Mutating a nanobody against Haloarcula marismortui CitE1

The starting design is a 125-residue nanobody that sits on its target, L-malyl-CoA/beta-methylmalyl-CoA lyase (citE1) from Haloarcula marismortui, mainly through its CDR3 loop. All structures and binding outcomes here are predictions, with no experimental measurements behind them.

Target sequence: MTRLCRTFQTAPAAIPNDNSAKFLVSGLTSKGFQAPDWLVPDIEDGTAPSMKDEAVDNIIEHIPDHADDFAGDILPRVEWAYDDANARERGIEQVTRLAEAVGEELDGFVFPKVGRLDDVRDAAGVIADAERDAGLPEGTLEMAIILETAPGRSDLREICQYATDSRLSGLVFGPVDYTAELGGRTLDGERPRWDGLLEALSNETSAADIVAIGGPFDQLFHERAGVTYYNAEGYADQVAYEATIGIDGSWSLHPKQTEQANRIHMPTVEEMERDLHKIESFNEAKREGTGAVVVDGQMVDEATYKNFANTVKTVRAIDETHPAQTEAYYDDDLLARARDVELIFG

Starting design: QVQLQESGGGLVQPGGSLRLSCAASGFTFSQYEMSWVRQAPGEGREWVSYIYESGGSTYYADSVKGRFTIARDNVKNTLYLLMDSLKSDDTAVYYCARGFTVYYRGTYRYGMDVWGQGTQVTVSS

Here is the predicted structure of the unmutated complex.
């Protein structure tokens, strides 16, 4: 896995406020563990219909002021829908305007409500056309899509296979729109569980070596005795579950959620010490001419070595983008070992 | 580490005044909305007042409107509650709280994530 995305933070690109770019600028300027791997300036569901043009204007105005200091990637979510020609037309205009005005500062686009593979190819074609019109090198701008339609789910495997030789770098789950399209219901306060979909998403994106990102957690606050409290535990539980089933990143609605998700997606100090020890021991045994070795009661061969190598690769990817985070999270000696160890099998 | 530390509580007679302070550290104070919340003996917490990051907009519970004033000093990283015309019903532990707002699906939603230890205000004849 080479594409870092512990966090996919949507930020409304325009809100009804004297400072309509408030959340966009907050996302661009967050520091430390509040800095997302992917910032998603949101023109689509995050911005009111009457404010879509202002959202595009805000992105054009503010991205150049902040992009040089922003360590992560910036991928606006434009309008799109496989079954709505007007939404597609507005999305095409938004991609075209943004690529022309700030395409050198952007890393790609997020397309919501995609349909089958042909619709995904159409969306990729919109980006390719915008690159040409803006004078950008082919492949400059990536694509991520939101898997939130029945046709999209039906073509999940085909879409992921298409990604192996295209600009498509990530798939994101949209549970609200997906549930609505299937005619799903909330009964007695029970929200649909899409564990099977998330498992399939993790499997198919892993097969294609692209990122899988979970859906938003919108139970942001809970009320107790007339006072509203941030629901930190609920979000942490969802992010932890996503990590355990191999989802690469989590959707965040605010820098506070981003901080939690970034930390939960870090390899723990214990995991890193364990896996480095196994790698280092295997490398030593290899130099001495020993084949497979037993380390701490576990056989280490090429297949199991790759599992331990994934921990180091993850830390290196975070370290390259956010060295302040890794330097705060790991002690100097542990981080130096992760930076320096030879990965014989990758 | 994020810290909120209240001060300025005490014993006061009905009709009196107090000024509560809350010193904030460990975060960029000017980027967060702030609230005062109180808890009377044997009761749940009750929201008292709220102020925007800039200090430009303030909101009050009906029970304190016209008598209490919330203010902030973003240079000194300090939140204030000026309480006038105090009544026995105002007796409570007063908490400073940090919150944040999310704009999601057309709605502003607000909640609190960090709390101070509280300062006791007692209004007694």
């Amino acid at each position: 896995m080479t594409r870092l995305c512990r966090t996919f933070q949507t930020a409304p690109a325009a809100i009804p406020n004297d400072n309509s770019a408030k959340f966009l600028v907050s996302g661009l300027t967050s520091k430390g563990f509040q800095a997302p791997d992917w910032l998603v300036p949101d023109i689509e569901d995050g911005t009111a219909p009457s404010m879509k043009d202002e959202a595009v204007d805000n992105i054009i105005e503010h991205i150049p002021d902040h992009a040089d200091d922003f360590a992560g990637d910036i991928l606006p979510r434009v309008e799109w829908a496989y079954d709505d020609a007007n939404a597609r037309e507005r999305g095409i205009e938004q991609v075209t305007r943004l690529a022309e005005a700030v395409g050198e500062e952007l890393d790609g686009f997020v397309f919501p409500k995609v349909g089958r593979l042909d619709d995904v190819r159409d969306a990729a074609g919109v980006i390719a056309d915008a690159e040409r019109d803006a004078g950008l090198p082919e492949g400059t701008l990536e694509m991520a899509i939101i898997l939130e339609t029945a046709p999209g789910r039906s073509d999940l495997r085909e879409i992921c296979q298409y990604a192996t030789d295209s600009r498509l770098s990530g798939l994101v789950f949209g549970p609200v729109d997906y549930t609505a399209e299937l005619g799903g219901r909330t009964l007695d306060g029970e929200r649909p569980r899409w564990d099977g979909l998330l498992e399939a998403l993790s499997n198919e994106t892993s097969a294609a070596d692209i990122v899988a990102i979970g859906g938003p957690f919108d139970q942001l606050f809970h009320e107790r005795a007339g006072v509203t409290y941030y629901n930190a535990e609920g979000y942490a539980d969802q992010v932890a579950y996503e990590a355990t089933i191999g989802i690469d990143g989590s959707w965040s609605l605010h820098p506070k959620q981003t901080e939690q998700a970034n930390r939960i997606h870090m390899p723990t100090v214990e995991e890193m010490e364990r896996d480095l020890h196994k790698i280092e021991s295997f490398n030593e045994a290899k130099r001495e001419g020993t084949g497979a070795v037993v380390v701490d009661g576990q056989m280490v061969d090429e297949a199991t070595y790759k599992n331990f190598a994934n921990t180091v690769k993850t830390v290196r990817a975070i370290d390259e983008t956010h060295p302040a985070q890794t330097e705060a999270y790991y002690d100097d000696d542990l981080l130096a070992r992760a930076r320096d160890v030879e990965l014989i099998f990758g | 580490q994020v810290q909120l530390q209240e001060s300025g509580g005490g014993l006061v007679q009905p009709g009196g005044s107090l000024r509560l302070s809350c010193a904030a550290s460990g975060f960029t104070f000017s980027q967060y909305e702030m609230s005062w919340v109180r808890q009377a003996p044997g009761e749940g917490r009750e929201w008292v007042s709220y102020i925007y990051e800039s200090g430009g907009s303030t909101y009050y519970a009906d029970s304190v409107k016209g008598r209490f004033t919330i203010a902030r000093d973003n240079v000194k990283n300090t939140l204030y509650l000026l309480m006038d015309s105090l009544k026995s019903d105002d007796t409570a532990v007063y908490y400073c709280a940090r919150g944040f707002t999310v704009y999601y699906r057309g709605t502003y939603r607000y909640g609190m994530d960090v709390w101070g230890q509280g300062t006791q205000v007692t209004v007694s004849s």

Numbering is sequential along each chain, with no antibody scheme applied. Binder Phe100 rests against target Phe221, Tyr230, His254 and Lys256, while binder Tyr103 and Tyr108 cover a nonpolar patch around target Ile15 and Pro16. Salt bridges join binder Glu33 and Glu53 to target Lys22, and binder Asp113 to target Lys256. Each trial mutates the parent sequence, meaning the best binder so far, and is judged against it.

Problem 1. Arg109 in CDR3 hydrogen-bonds to the backbone of target Asp218 and lies against target Leu220 and Phe221. What does p.Arg109Trp do?

Solution. Predicted binding is reduced, and the parent sequence stays. Tryptophan keeps the packing but loses the hydrogen bond, and new bonds elsewhere do not compensate. A flexible, positive side chain may suit this spot near an aspartate better than a bulky ring.

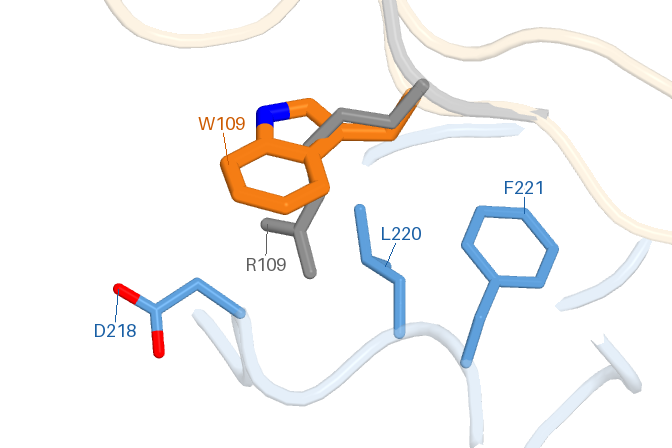
The mutation p.Arg109Trp beside target Asp218, Leu220 and Phe221, with the old side chain gray, the new one orange and target residues blue. Throughout, dashed lines are the polar contacts of just the one model drawn; the description keeps to bonds found in a majority of the models.

Problem 2. In CDR2, Tyr52 and Ser57 make no lasting contact with the target. How does p.Tyr52Ser/p.Ser57Arg fare?

Solution. The pair improves predicted binding and is carried forward. Arg57 only grazes target Asn17, Ser52 makes no stable contact, and binder Glu33 loses its salt bridge. These contacts do not explain the gain.

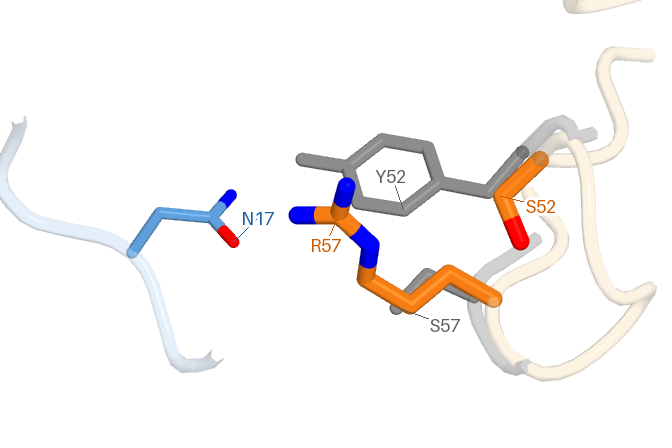
The mutations p.Tyr52Ser/p.Ser57Arg with target Asn17.

Problem 3. Met112 in CDR3 forms backbone-to-backbone hydrogen bonds with target Thr228 and Tyr230. What follows from p.Met112Asn?

Solution. Predicted binding is essentially unchanged, so methionine stays. Asparagine makes the same bonds, probably because main-chain pairing depends little on this side chain.

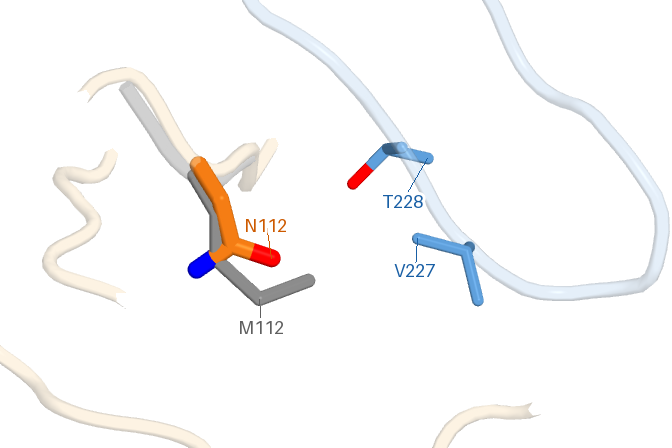
The mutation p.Met112Asn with target Val227 and Thr228.

Problem 4. In CDR3, Thr101 brushes target Phe23 and His254, while Tyr103 covers target Pro12, Ile15, Pro16 and Phe23. What is the effect of p.Thr101Asn/p.Tyr103Val?

Solution. Predicted binding is greatly reduced, and both mutations are dropped. Asn101 gains a backbone hydrogen bond to target His254, but Val103 no longer reaches target Pro16, and binder Tyr108 loses its hold on the same patch. Valine may be too small to support this cluster, though the two mutations are not tested separately.

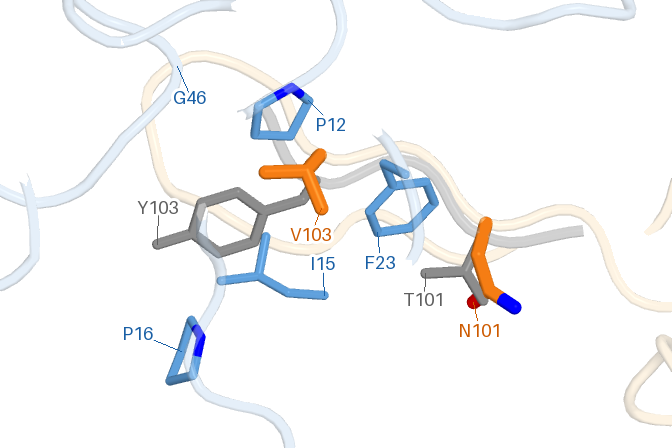
The mutations p.Thr101Asn/p.Tyr103Val with target Pro12, Ile15, Pro16 and Phe23.

Problem 5. Thr28 and Gln31 in CDR1 lack stable target contacts, and binder Arg57 grazes target Asn17. How does p.Thr28Lys/p.Gln31Arg/p.Arg57Ser compare?

Solution. With predicted binding about the same, the parent sequence stands. Arg31 skims target Ser26, Thr29 and Ser30, perhaps too lightly to matter, while Lys28 and Ser57 engage nothing consistently.

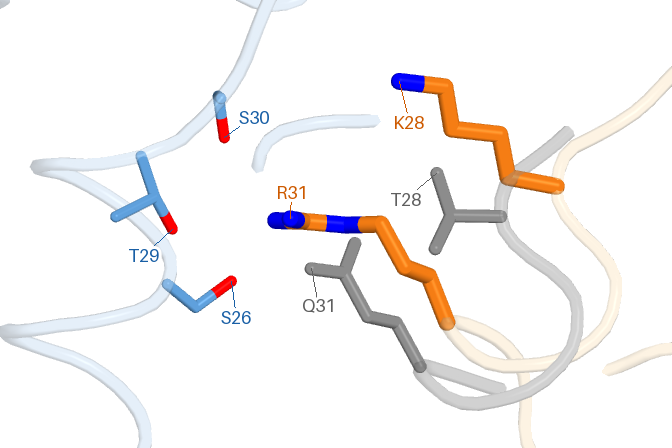
The mutations p.Thr28Lys/p.Gln31Arg with target Ser26, Thr29 and Ser30.

Problem 6. Binder Arg57 still grazes target Asn17, and Gly106 in CDR3 has no regular partner. What happens with p.Arg57Ser/p.Gly106Asn?

Solution. Predicted binding is effectively unchanged, and neither mutation is kept. Asn106 meets target Ala48, but Ser57 loses the light contact and binder Tyr110 loses a backbone hydrogen bond to target Thr228. Small gains and losses may cancel.

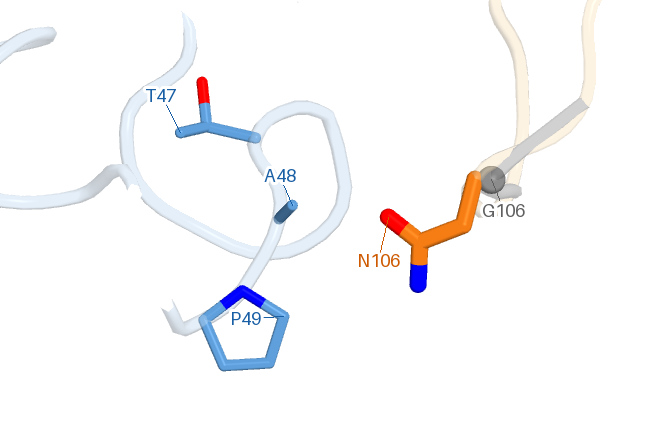
The mutation p.Gly106Asn with target Thr47, Ala48 and Pro49.

Problem 7. Binder Thr28 has no lasting contact, and Arg57 has only its light touch on target Asn17. What does p.Thr28Glu/p.Arg57Ser do?

Solution. Predicted binding is slightly improved, making this the parent sequence. Neither new residue holds the target, so the contacts offer no explanation. Arg57 does appear dispensable.

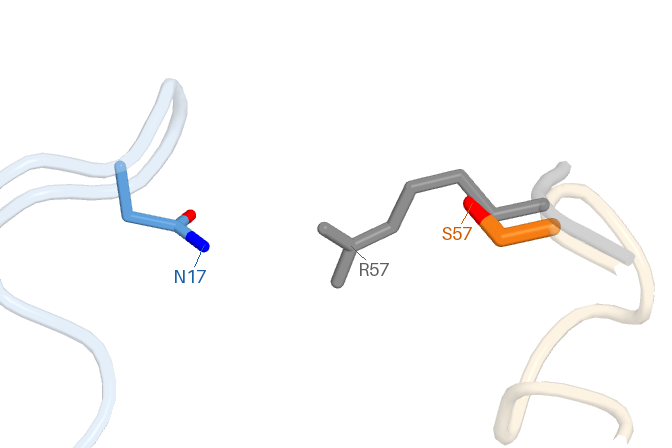
The mutation p.Arg57Ser with target Asn17.

Problem 8. Binder Tyr103 covers target Pro12, Ile15, Pro16 and Phe23. Binder Tyr108 shares Ile15 and Pro16 and hydrogen-bonds to the latter's backbone. How does p.Tyr103Val/p.Tyr108Val fare?

Solution. The pair reduces predicted binding and is discarded. Val103 retains only target Pro12 and Phe23, and Val108 disengages, although binder Glu33 regains its salt bridge. Hydrophobicity alone seems insufficient without the reach of the rings.

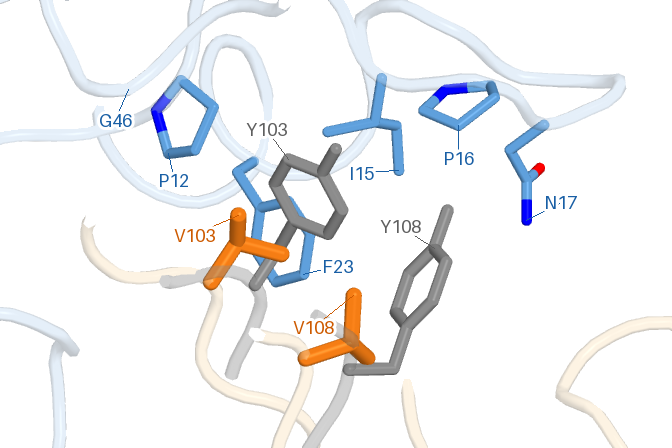
The mutations p.Tyr103Val/p.Tyr108Val with target Pro12, Ile15, Pro16 and Phe23.

Problem 9. In CDR3, Thr101 brushes target Phe23 and His254, Tyr104 lies against target Asp218 and Leu253, the Tyr110 backbone bonds to target Thr228, and Gly111 skims target Phe221 and Thr228. What follows from p.Thr101Ala/p.Tyr104Phe/p.Tyr110Asn/p.Gly111Gln?

Solution. Predicted binding is sharply reduced, and the parent sequence stays. The binder cannot be placed reliably, so there are no new contacts to interpret. The loop's shape may be disturbed, but no single mutation can be blamed.

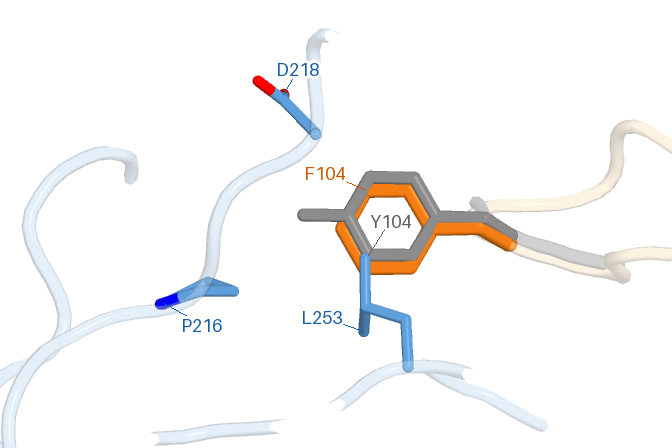
The mutation p.Tyr104Phe with target Pro216, Asp218 and Leu253.

Problem 10. In CDR1, Glu28, Ser30 and Gln31 lack stable contacts, while Tyr32 hydrogen-bonds to target Gln34. Binder Arg109 bonds to the backbone of target Asp218 and leans on target Phe221. What is the effect of p.Glu28Thr/p.Ser30Asp/p.Gln31Arg/p.Tyr32Trp/p.Arg109Lys?

Solution. Predicted binding is improved, and all five mutations are carried forward. Arg31 hydrogen-bonds to target Ser26, Thr29 and Ser30, and Trp32 settles against target His254 and Lys256. Lys109 keeps only the Phe221 contact, while binder Thr28 and Asp30 remain unengaged. The broader CDR1 footprint plausibly helps, since arginine offers several donors to these hydroxyl-bearing residues. Yet Arg31 came with no gain in trial 5, so its value may depend on its neighbours.

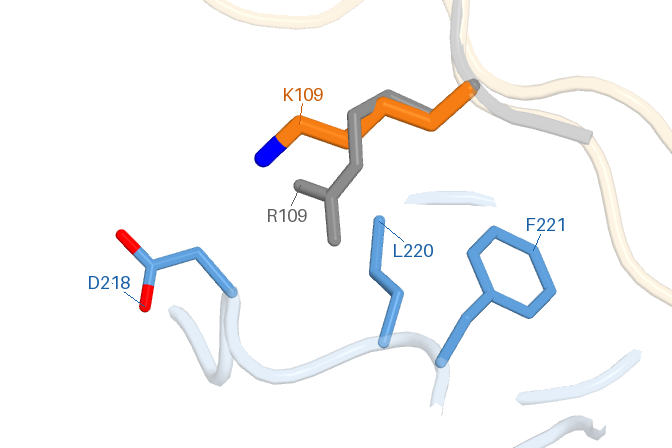
The mutation p.Arg109Lys with target Asp218, Leu220 and Phe221.

Problem 11. Phe27 in CDR1 has no regular partner. In CDR3, Arg105 forms a salt bridge with target Asp45 and rests on target Val176, while Lys109 meets target Phe221. How does p.Phe27Tyr/p.Arg105Lys/p.Lys109Arg compare?

Solution. The set leaves predicted binding roughly unchanged and is not adopted. Tyr27 and Lys105 make no lasting contacts, and Arg109 keeps target Phe221. The lost salt bridge may therefore contribute little.

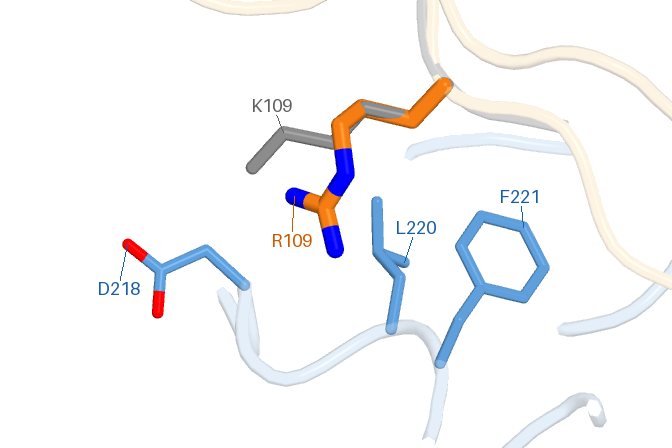
The mutation p.Lys109Arg with target Asp218, Leu220 and Phe221.

Problem 12. Phe100 in CDR3 nestles among target Phe221, Tyr230, His254 and Lys256. What does p.Phe100Thr do?

Solution. This single mutation greatly reduces predicted binding and is rejected. Thr100 reaches only target Phe221, and binder Arg31 loses its bonds to target Ser26 and Thr29. A small polar side chain probably cannot fill this largely aromatic site.

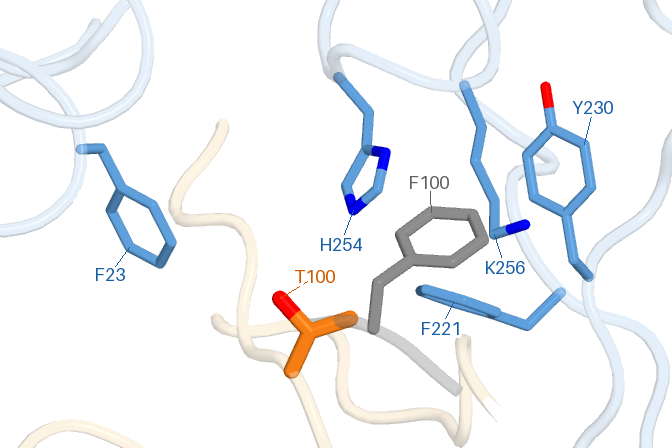
The mutation p.Phe100Thr with target Phe221, Tyr230, His254 and Lys256.

Problem 13. Binder Asp30 is unengaged, Phe100 occupies that aromatic site, and Arg105 contacts target Asp45 and Val176. What happens with p.Asp30Ser/p.Phe100Trp/p.Arg105Lys?

Solution. Predicted binding is slightly reduced, so the parent sequence stands. Trp100 keeps phenylalanine's partners, Lys105 only brushes target Val176, and binder Ser30 stays free. A larger ring seems much better tolerated than threonine, and the small loss could come from any of the mutations.

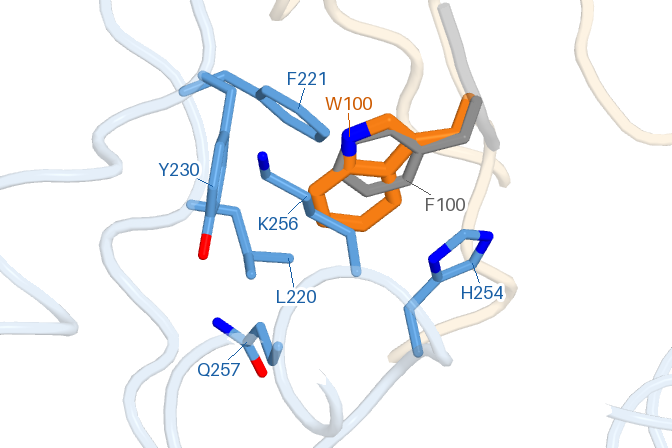
The mutation p.Phe100Trp with target Phe221, Tyr230, His254 and Lys256.

Problem 14. Neither Asp30 in CDR1 nor Val114 in CDR3 touches the target consistently. How does p.Asp30Ser/p.Val114Tyr fare?

Solution. The pair slightly reduces predicted binding and is dropped. Tyr114 grazes target Lys256 and binder Ser30 remains unengaged, which leaves the decline unexplained.

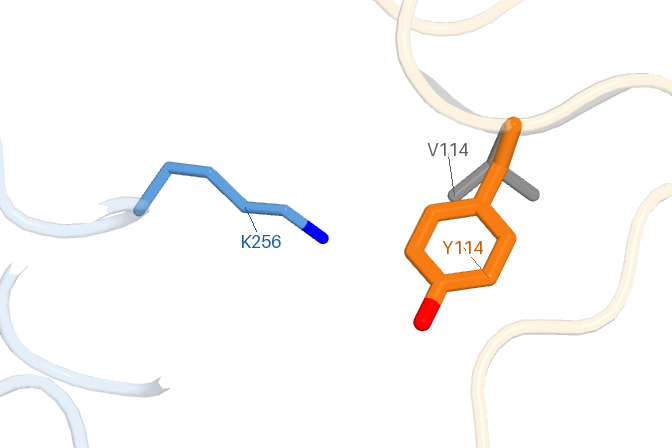
The mutation p.Val114Tyr with target Lys256.

The best design comes from trial 10, with a confidently modelled interface and predicted binding greatly improved over the start. Its net mutations are p.Ser30Asp/p.Gln31Arg/p.Tyr32Trp/p.Tyr52Ser/p.Arg109Lys.

Final design: QVQLQESGGGLVQPGGSLRLSCAASGFTFDRWEMSWVRQAPGEGREWVSYISESGGSTYYADSVKGRFTIARDNVKNTLYLLMDSLKSDDTAVYYCARGFTVYYRGTYKYGMDVWGQGTQVTVSS

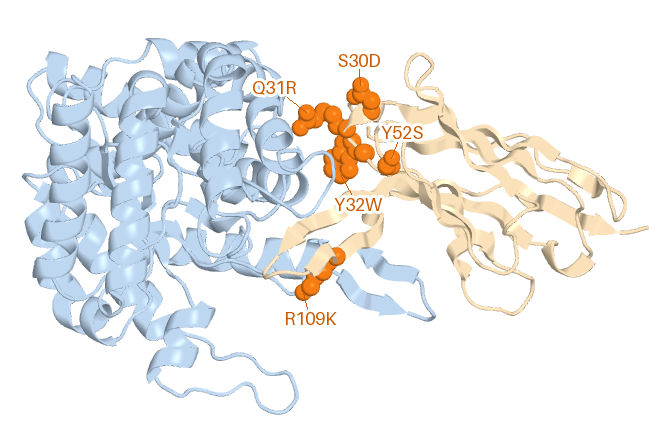
The whole final complex, with the target pale blue, the binder pale orange and side chains that differ from the start as orange spheres.

Against this target, the predictions favor an aromatic CDR3. The clearest case is binder Phe100, set among target Phe221, Tyr230, His254 and Lys256. Combined mutations also support Tyr103 and Tyr108 on the patch around target Pro16. Binder position 109 appears to suit lysine or arginine, while position 112 bonds through its backbone and accepts methionine or asparagine. Binder Glu53, Val102, Asp113 and Trp115 also make contacts but are untested.

In CDR1, the predictions favor the combination that includes a hydrogen-bond donor, Arg31, facing target Ser26, Thr29 and Ser30, and a broad ring, Trp32, against target His254 and Lys256. They disfavor a small polar residue at binder position 100, valines in place of the tyrosine pair, tryptophan at 109, and changing positions 101, 104, 110 and 111 together as in trial 9.